# Fitting a minibinder to endoribonuclease YbeY

How can a small helical protein cover a surface where greasy side chains, charges and exposed backbone lie side by side? Burying hydrophobic groups is favorable, but polar groups stripped of water need new partners. That is the problem posed by this site on endoribonuclease YbeY from Gammaproteobacteria.

Target sequence: MAIQMDVQFAEDLPETIEEPPSRSLLCSWAQAAWQGDESAEPVLSLRIVNLSESQQLNNDYRNKNKPTNVLSFPMQMESGFDESLMLSTMLGDLAICAEIVEKEADEQKKTLQEHWAHMVVHGMLHLQGFDHIEDEGALQMESLETQIMQQLGFSDPYLFNNPEKTSVTELKS

Starting binder, 63 residues: RRPLLSEYFNEAFRQIREFADERGLSEEEFAQIFNAVAAEIPGVESDEELDELVRRKMEAFLQ

The predicted pose of the binder on its target:
């Protein structure tokens, strides 16, 4: 187990929200989504946030004044720096909004654990440079997400990517 | 709330790069200092703690 993940839980989640997954479970899902060298020691932070903090982060960094399910903030190293000199691979930050995860899991008829796992896997791929913006990249990322989720024992998270369906299973970073 | 982890890494990188440039340090010497700082960044809770951590590792390098 090579991944080093700093998990921070919001102190003021509503009492009606189920307890978020354990640190060890979150870490195991992040590890499953790692695509790099097995000998690497990736480092990231995962911040589990309430609606207010999600909105603040989305506004401060994306200029969108609304909460969202997952935000990823990849580490940006200077051009020309020899990253092989680093003892660890610095991935960056994830912020996952517990209230939105719970709402979406209910709306999409997914278990809460399944939807949490998808948020972590999706965010991890974004930290590694995959994105959903271009059609070819989106298909590659979605195919990889599906593979990882199925390896974890979950269903295809994009089973209902029909134009007539809502994009509630669609994720942005 | 504390800044993003990536913001702390970026600021440490900047401070250590400036230090290394001023002294003509190699990339390997820069990386030695940065690796020592990076190992402790997850426990940092404020800008002041970051500055102190970086300063301590740069001073240790000079010994």
């Amino acid at each position: 187990m090579a991944i080093q993940m700093d998990v921070q839980f919001a102190e003021d989640l509503p009492e009606t929200i189920e307890e978020p997954p354990s640190r060890s479970l979150l870490c195991s899902w992040a590890q499953a989504a790692w695509q790099g060298d097995e000998s690497a020691e990736p480092v990231l932070s995962l911040r589990i946030v309430n609606l207010s903090e999600s909105q603040q982060l989305n506004n401060d960094y994306r200029n969108k004044n609304k909460p969202t399910n997952v935000l990823s903030f990849p580490m940006q190293m200077e051009s020309g720096f020899d990253e092989s000199l680093m003892l660890s691979t610095m991935l960056g930050d994830l912020a996952i909004c517990a209230e939105i995860v719970e709402k979406e899991a209910d709306e999409q008829k997914k278990t809460l654990q399944e939807h949490w796992a998808h948020m972590v896997v999706h965010g991890m791929l974004h930290l590694q440079g995959f994105d959903h913006i271009e059609d070819e990249g989106a298909l590659q990322m979605e195919s990889l997400e599906t593979q990882i989720m199925q390896q974890l024992g979950f269903s295809d998270p994009y089973l209902f990517n029909n134009p007539e369906k809502t994009s509630v299973t669609e994720l942005k970073s | 709330r504390r800044p993003l982890l990536s913001e702390y890494f970026n600021e440490a990188f900047r401070q250590i790069r400036e230090f290394a440039d001023e002294r003509g340090l190699s990339e390997e010497e820069f990386a030695q200092i940065f690796n020592a700082v990076a190992a402790e960044i997850p426990g940092v809770e404020s800008d002041e703690e970051l500055d102190e951590l970086v300063r301590r590792k740069m001073e240790a390098f000079l010994q």

All structures and changes in binding described here are computed, not measured experimentally. Each trial mutates the template, meaning the best binder so far, and is compared with it. The template changes only where stated.

## Trial 1

What does Glu27Arg, in the binder's second helix, do to binding?

Result: It is predicted to be neutral. Glutamate only grazes target Phe81 and Leu85, whereas arginine forms a salt bridge with target Asp82. The cost of desolvating the charges may cancel their attraction.

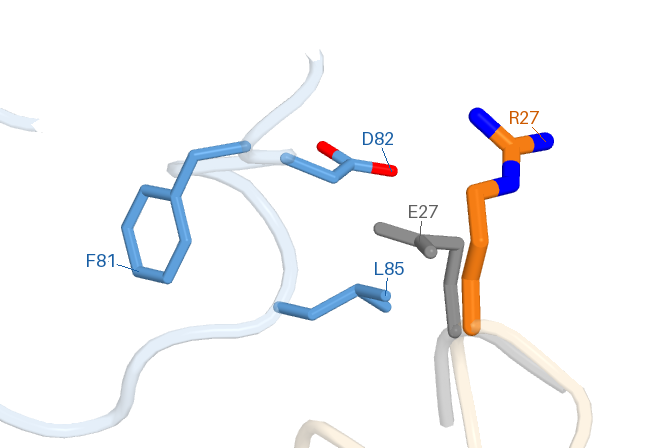
Glu27Arg, with the old side chain in gray, the new one in orange, and target Phe81, Asp82 and Leu85 in blue. The close-ups each come from a single predicted structure, whose polar contacts are dashed; the text counts only contacts that most of the models share.

## Trial 2

How do Asn10Phe in the first helix and Phe30Trp in the second fare together?

Result: Predicted affinity is about the same. Asn10 rests against target Met75, while phenylalanine merely brushes Met75 and Glu78. Either ring at binder position 30 meets target Phe81, so the extra bulk finds no substantial new partner.

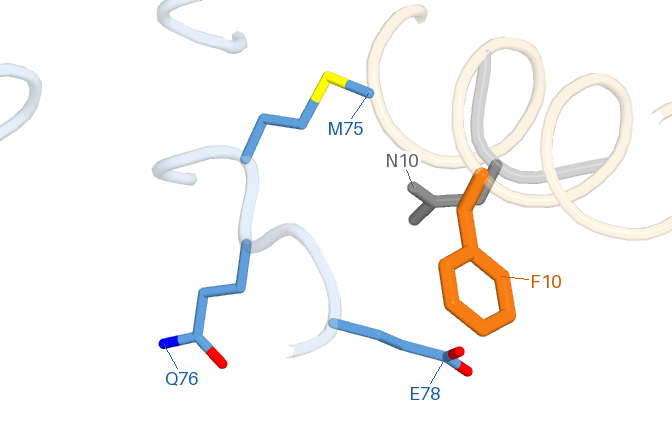
Asn10Phe beside target Met75, Gln76 and Glu78.

## Trial 3

What follows from Ala38Ser in the second helix?

Result: Affinity is expected to hold steady. Alanine has no consistent target contact, and serine only skims target Met86 and Met90, whose side chains offer a hydroxyl little.

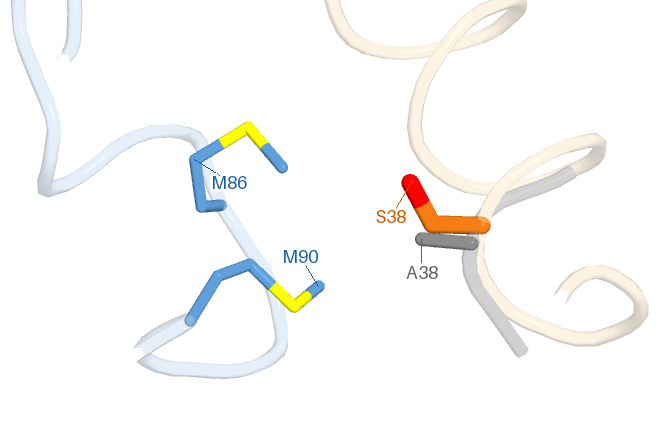
Ala38Ser with target Met86 and Met90.

## Trial 4

What is the effect of Arg1Leu in the N-terminal loop with Glu27Asp in the second helix?

Result: The pair is predicted to be neutral. Leu1 lies against target Glu53, Gln56 and Leu57, replacing arginine's faint contacts with Arg47 and Glu53. Asp27 scarcely reaches target Leu85, and binder Glu7 loses its packing against target Tyr61.

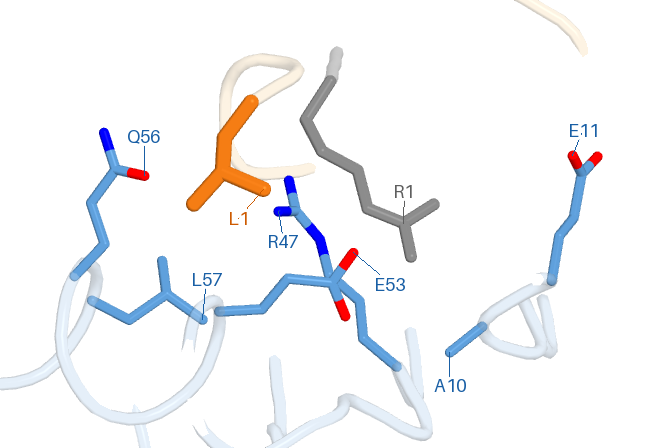
Arg1Leu near target Arg47, Glu53, Gln56 and Leu57.

## Trial 5

How does Leu4Phe in the N-terminal loop perform alongside Glu27Arg?

Result: There is no clear predicted gain or loss. Phe4 keeps leucine's contacts with target Tyr61, Phe73 and Asp93 and adds Leu57, while Arg27 stays peripheral. Binder Arg2 and Pro3 lose their backbone hydrogen bonds to target Arg47, possibly offsetting the added packing.

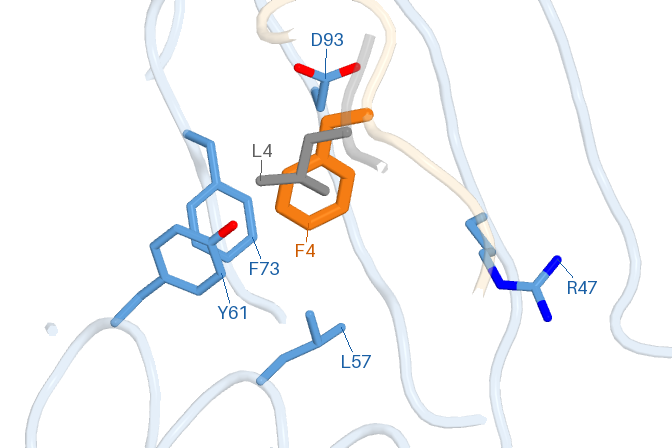
Leu4Phe among target Arg47, Leu57, Tyr61, Phe73 and Asp93.

## Trial 6

What happens with Asn35Tyr in the second helix?

Result: The variant is expected to be a weaker binder. Both side chains contact target Met86 and Leu87, but only asparagine hydrogen-bonds to the backbone of Leu85 and Leu87. Its compact amide probably suits this target loop better than a long phenol does.

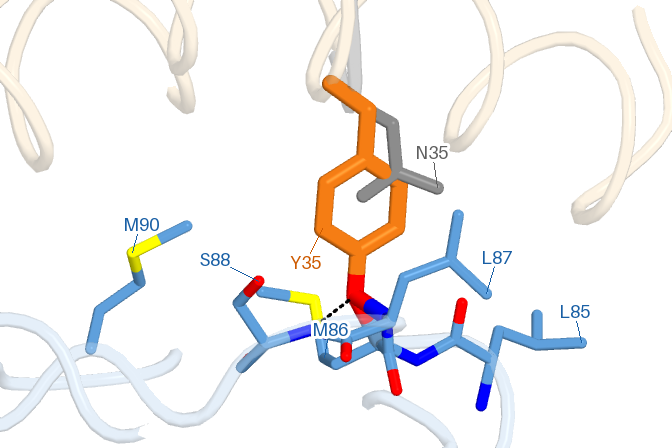
Asn35Tyr beside target Leu85, Met86 and Leu87.

## Trial 7

What if Asn35Tyr comes with Leu5Gly in the first helix?

Result: Predicted affinity stays near the template's. Tyr35 again lacks asparagine's hydrogen bonds, and Gly5 gives up target Leu44 and Ser45 while keeping its backbone bond to Asp93. Binder Arg1 gains target Gln56 and Leu57, and binder Leu4 also reaches Leu57. This may compensate, but the contacts do not clearly explain the outcome.

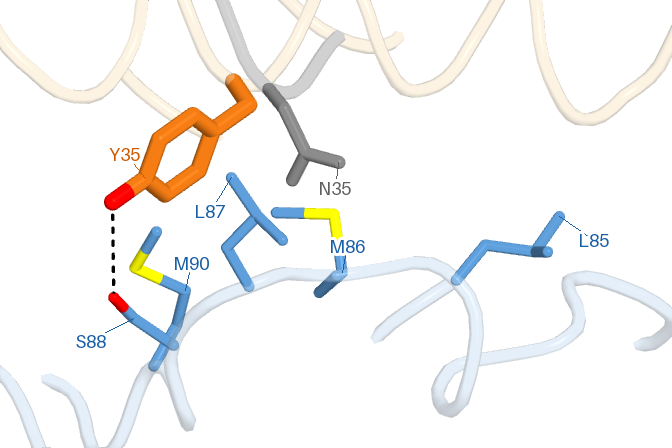
Asn35Tyr with target Leu85, Met86, Leu87, Ser88 and Met90.

## Trial 8

How does binding respond to Pro3Tyr in the N-terminal loop plus Glu27Trp?

Result: Little change is expected. Tyr3 settles against target Glu53 and Leu57, and Trp27 against target Phe81. Binder positions 2 and 3 lose their backbone hydrogen bonds to target Arg47, suggesting an even trade.

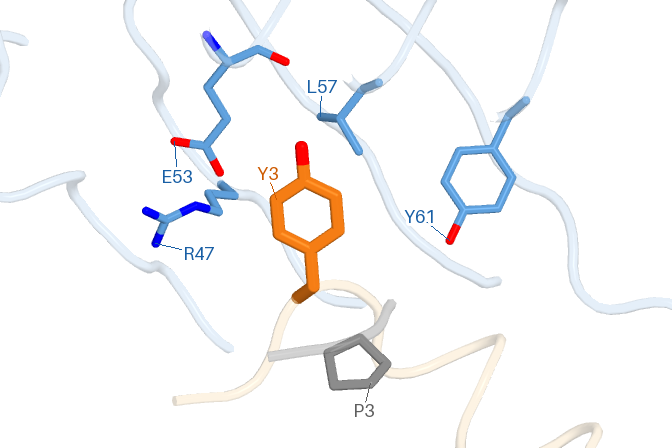
Pro3Tyr near target Arg47, Glu53, Leu57 and Tyr61.

## Trial 9

What does Phe13Lys do in the first helix?

Result: It is predicted to be neutral. Phenylalanine lies against target Met77, Glu78 and Phe81. Lysine retains Glu78 and hydrogen-bonds to the backbone of target Gln76, which may make up for the lost ring.

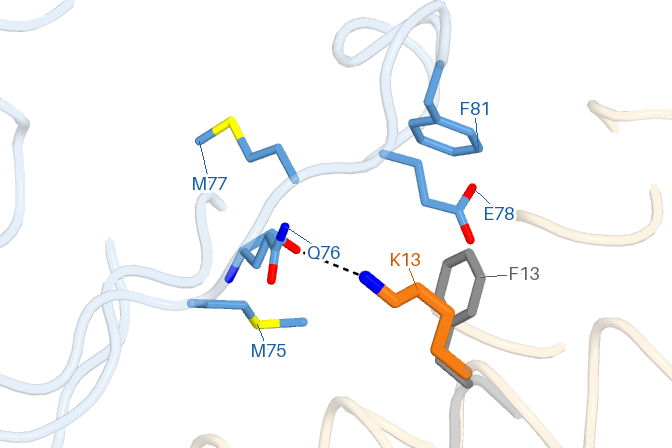
Phe13Lys with target Gln76, Met77, Glu78 and Phe81.

## Trial 10

What comes of combining Phe9Tyr in the first helix with Glu27Tyr?

Result: Predicted affinity is essentially unchanged. Tyr9 covers target Met75 and Met90, as phenylalanine does. Tyr27 engages target Asp82, Leu85 and Met86 and hydrogen-bonds to the Asp82 backbone, but binder Phe30 loses target Phe81.

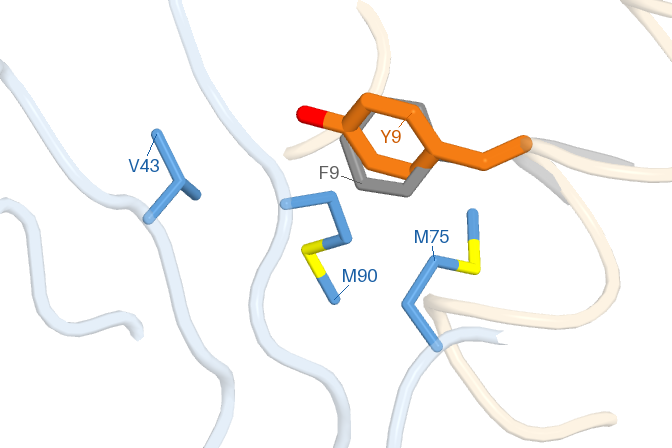
Phe9Tyr beside target Val43, Met75 and Met90.

## Trial 11

How does Glu27Tyr fare alone?

Result: It is expected to enhance affinity, and the variant becomes the template. Tyrosine replaces glutamate's glancing contacts with hydrogen bonds to target Asp82 and Ser84. The binder also shifts: its Leu5 gains packing against target Gly92 and Asp93, its Ser6 trades hydrogen bonds with target Asp93 for bonding to the Gln76 backbone, and its Phe13 leaves target Met77. The gain may therefore not be purely local.

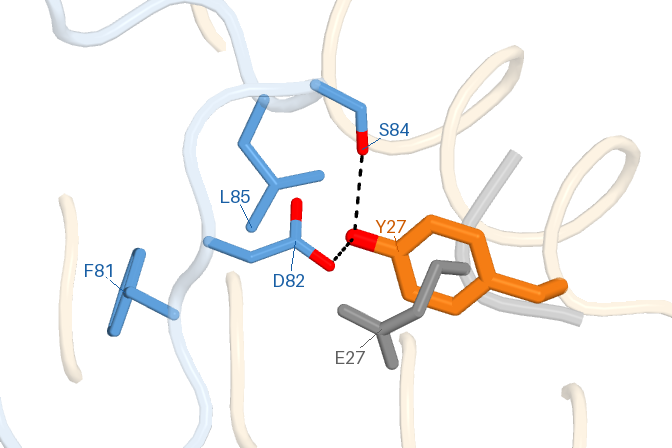
Glu27Tyr with target Phe81, Asp82, Ser84 and Leu85.

## Trial 12

What do Leu5Met in the first helix and Pro42Leu in the second do together?

Result: Predicted affinity increases, and both mutations enter the template. Met5 keeps most of leucine's contacts, including target Leu44, Ser45 and Gly92. Where Pro42 meets only target Val43, Leu42 also covers Gln4 and Asp6. Broader coverage of these strands plausibly helps, but the binder repositions again and neither mutation is tested alone.

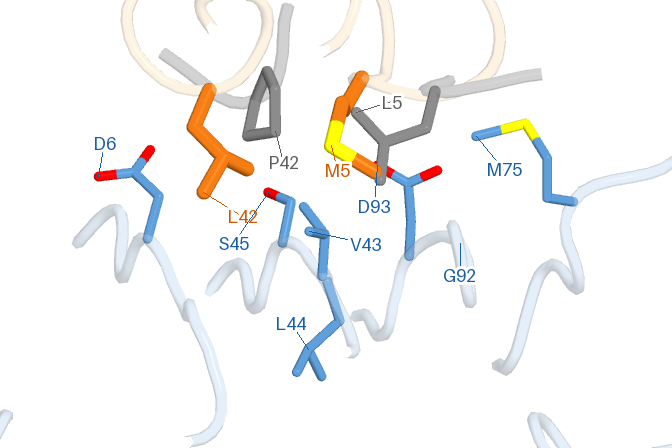
Leu5Met and Pro42Leu near target Asp6, Val43, Leu44, Ser45 and Gly92.

## Trial 13

What is the effect of Ser6Thr in the first helix with the reversion Tyr27Glu?

Result: The pair is predicted to be beneficial and is carried forward. In this template, Ser6 contacts target Met75 and again hydrogen-bonds to Asp93. Threonine, with its extra methyl group, preserves these interactions and adds target Gly92, while binder Met5 gains target Met90. Glu27 surrenders tyrosine's packing and its bond to the target Asp82 backbone. The contacts point toward Thr6, though the paired change cannot establish that.

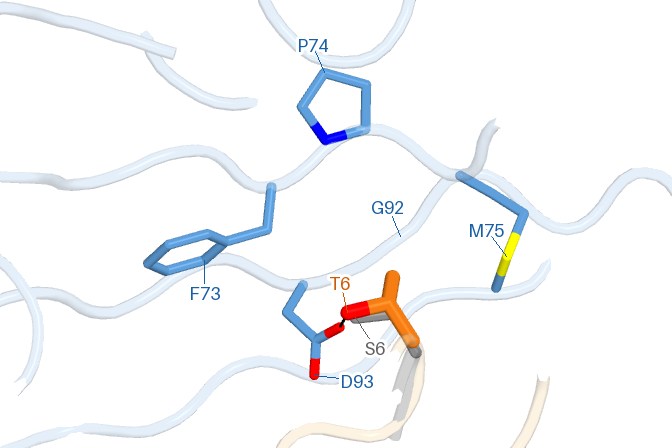
Ser6Thr among target Phe73, Pro74, Met75, Gly92 and Asp93.

## Trial 14

How does Pro3Ile perform with the reversion Leu42Pro?

Result: Predicted affinity decreases. Ile3 has no lasting target contact, and the backbone bonds from binder positions 2 and 3 to target Arg47 disappear. Pro42 only grazes target Asp6 and Val43, where leucine covers both along with Gln4 and Ser45. Either mutation could be responsible.

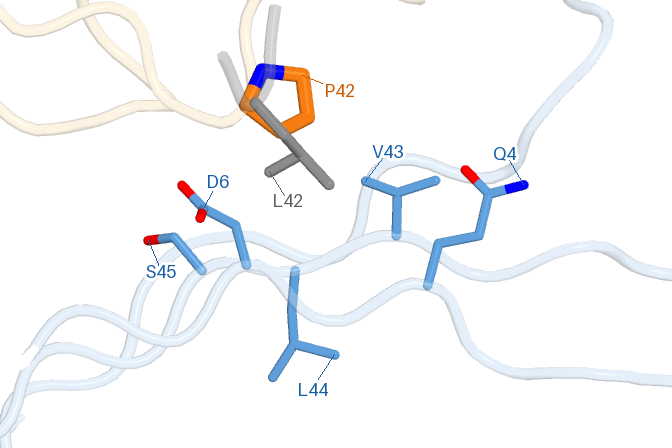
Leu42Pro with target Gln4, Asp6, Val43 and Ser45.

## Trial 15

What follows from Leu4Gln in the N-terminal loop?

Result: It is predicted to be deleterious. Leucine nestles against target Tyr61, Phe73 and Asp93, whereas glutamine hardly reaches Gln8 and Asp93. Binder Arg2 also loses its hydrogen bond to target Gln8. The aromatic patch seems to prefer a hydrophobic partner, consistent with its tolerance of phenylalanine in trial 5.

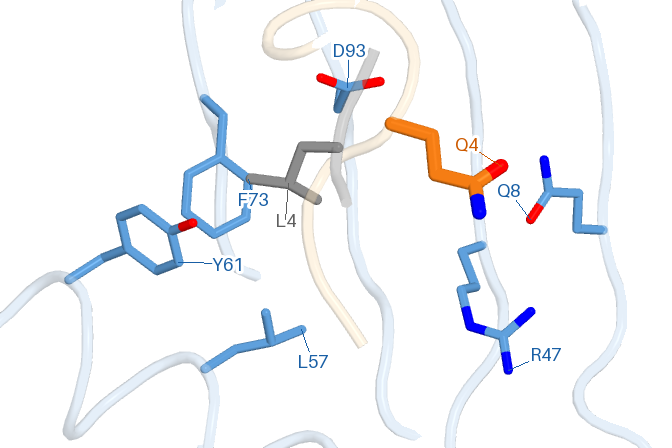
Leu4Gln near target Gln8, Tyr61, Phe73 and Asp93.

## Trial 16

What happens with Phe34Leu in the second helix?

Result: The variant is expected to be a stronger binder and becomes the template. Leucine keeps the contact with target Met86 and adds Phe81. Binder Ala38 now meets target Met90, although binder Phe13 loses target Met77. The smaller side chain may let the helix sit more snugly against the target loop.

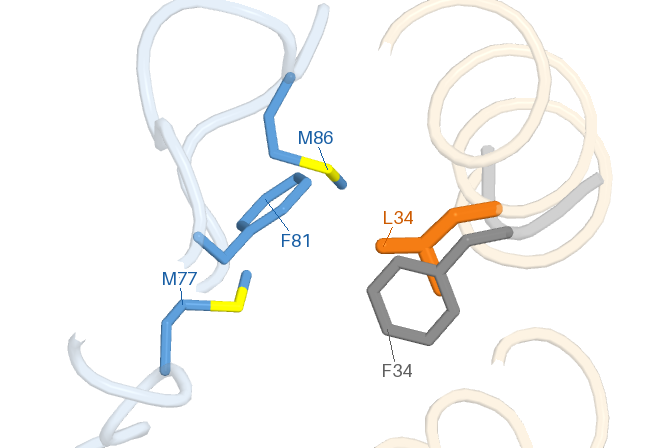
Phe34Leu beside target Met77, Phe81 and Met86.

## Trial 17

How does binding respond to Leu42His in the second helix?

Result: The mutation is expected to reduce affinity. Leucine spans target Gln4, Met5, Asp6, Val43 and Ser45, while histidine retains only Asp6. A flat, polar ring probably fits these strands less well than a branched aliphatic chain.

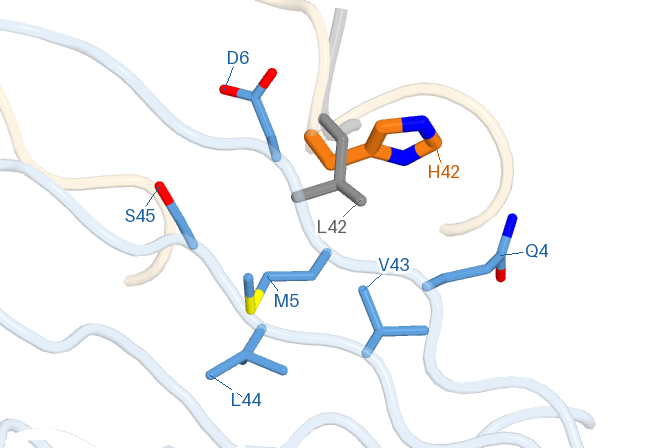
Leu42His with target Gln4, Met5, Asp6, Val43 and Ser45.

## The final design

The best design overall comes from trial 16 and shows a large predicted gain over the start, with a confidently modelled interface. It carries Leu5Met, Ser6Thr, Phe34Leu and Pro42Leu, with position 27 back at glutamate.

Final sequence: RRPLMTEYFNEAFRQIREFADERGLSEEEFAQILNAVAAEILGVESDEELDELVRRKMEAFLQ

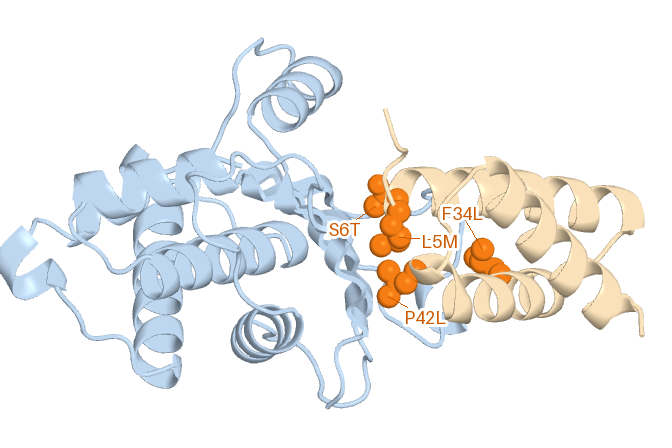
The whole final complex, with the target in pale blue, the binder in pale orange, and side chains that differ from the start as orange spheres.

## What this target wants from a binder

The predictions favor well-fitted aliphatic side chains: binder Leu4 against target Tyr61 and Phe73, binder Leu34 against target Phe81 and Met86, and binder Leu42 across the target strands around Asp6 and Val43. Binder Met5 adds packing against target Leu44 and Gly92, and an aromatic ring at binder position 9 covers the target's loop methionines.

They also favor compact polar residues where hydrogen bonds are available, with binder Thr6 at target Asp93 and binder Asn35 at the backbone of target Leu85 and Leu87. The backbone of binder Arg2 and Pro3 holds target Arg47, though some variants lose these bonds without a net predicted cost.

Binder positions 10, 13, 30 and 38 tolerate the substitutions tried, and the predicted benefit of tyrosine at 27 depends on context. The predictions argue against glutamine at 4, tyrosine alone at 35, and histidine or probably proline at 42.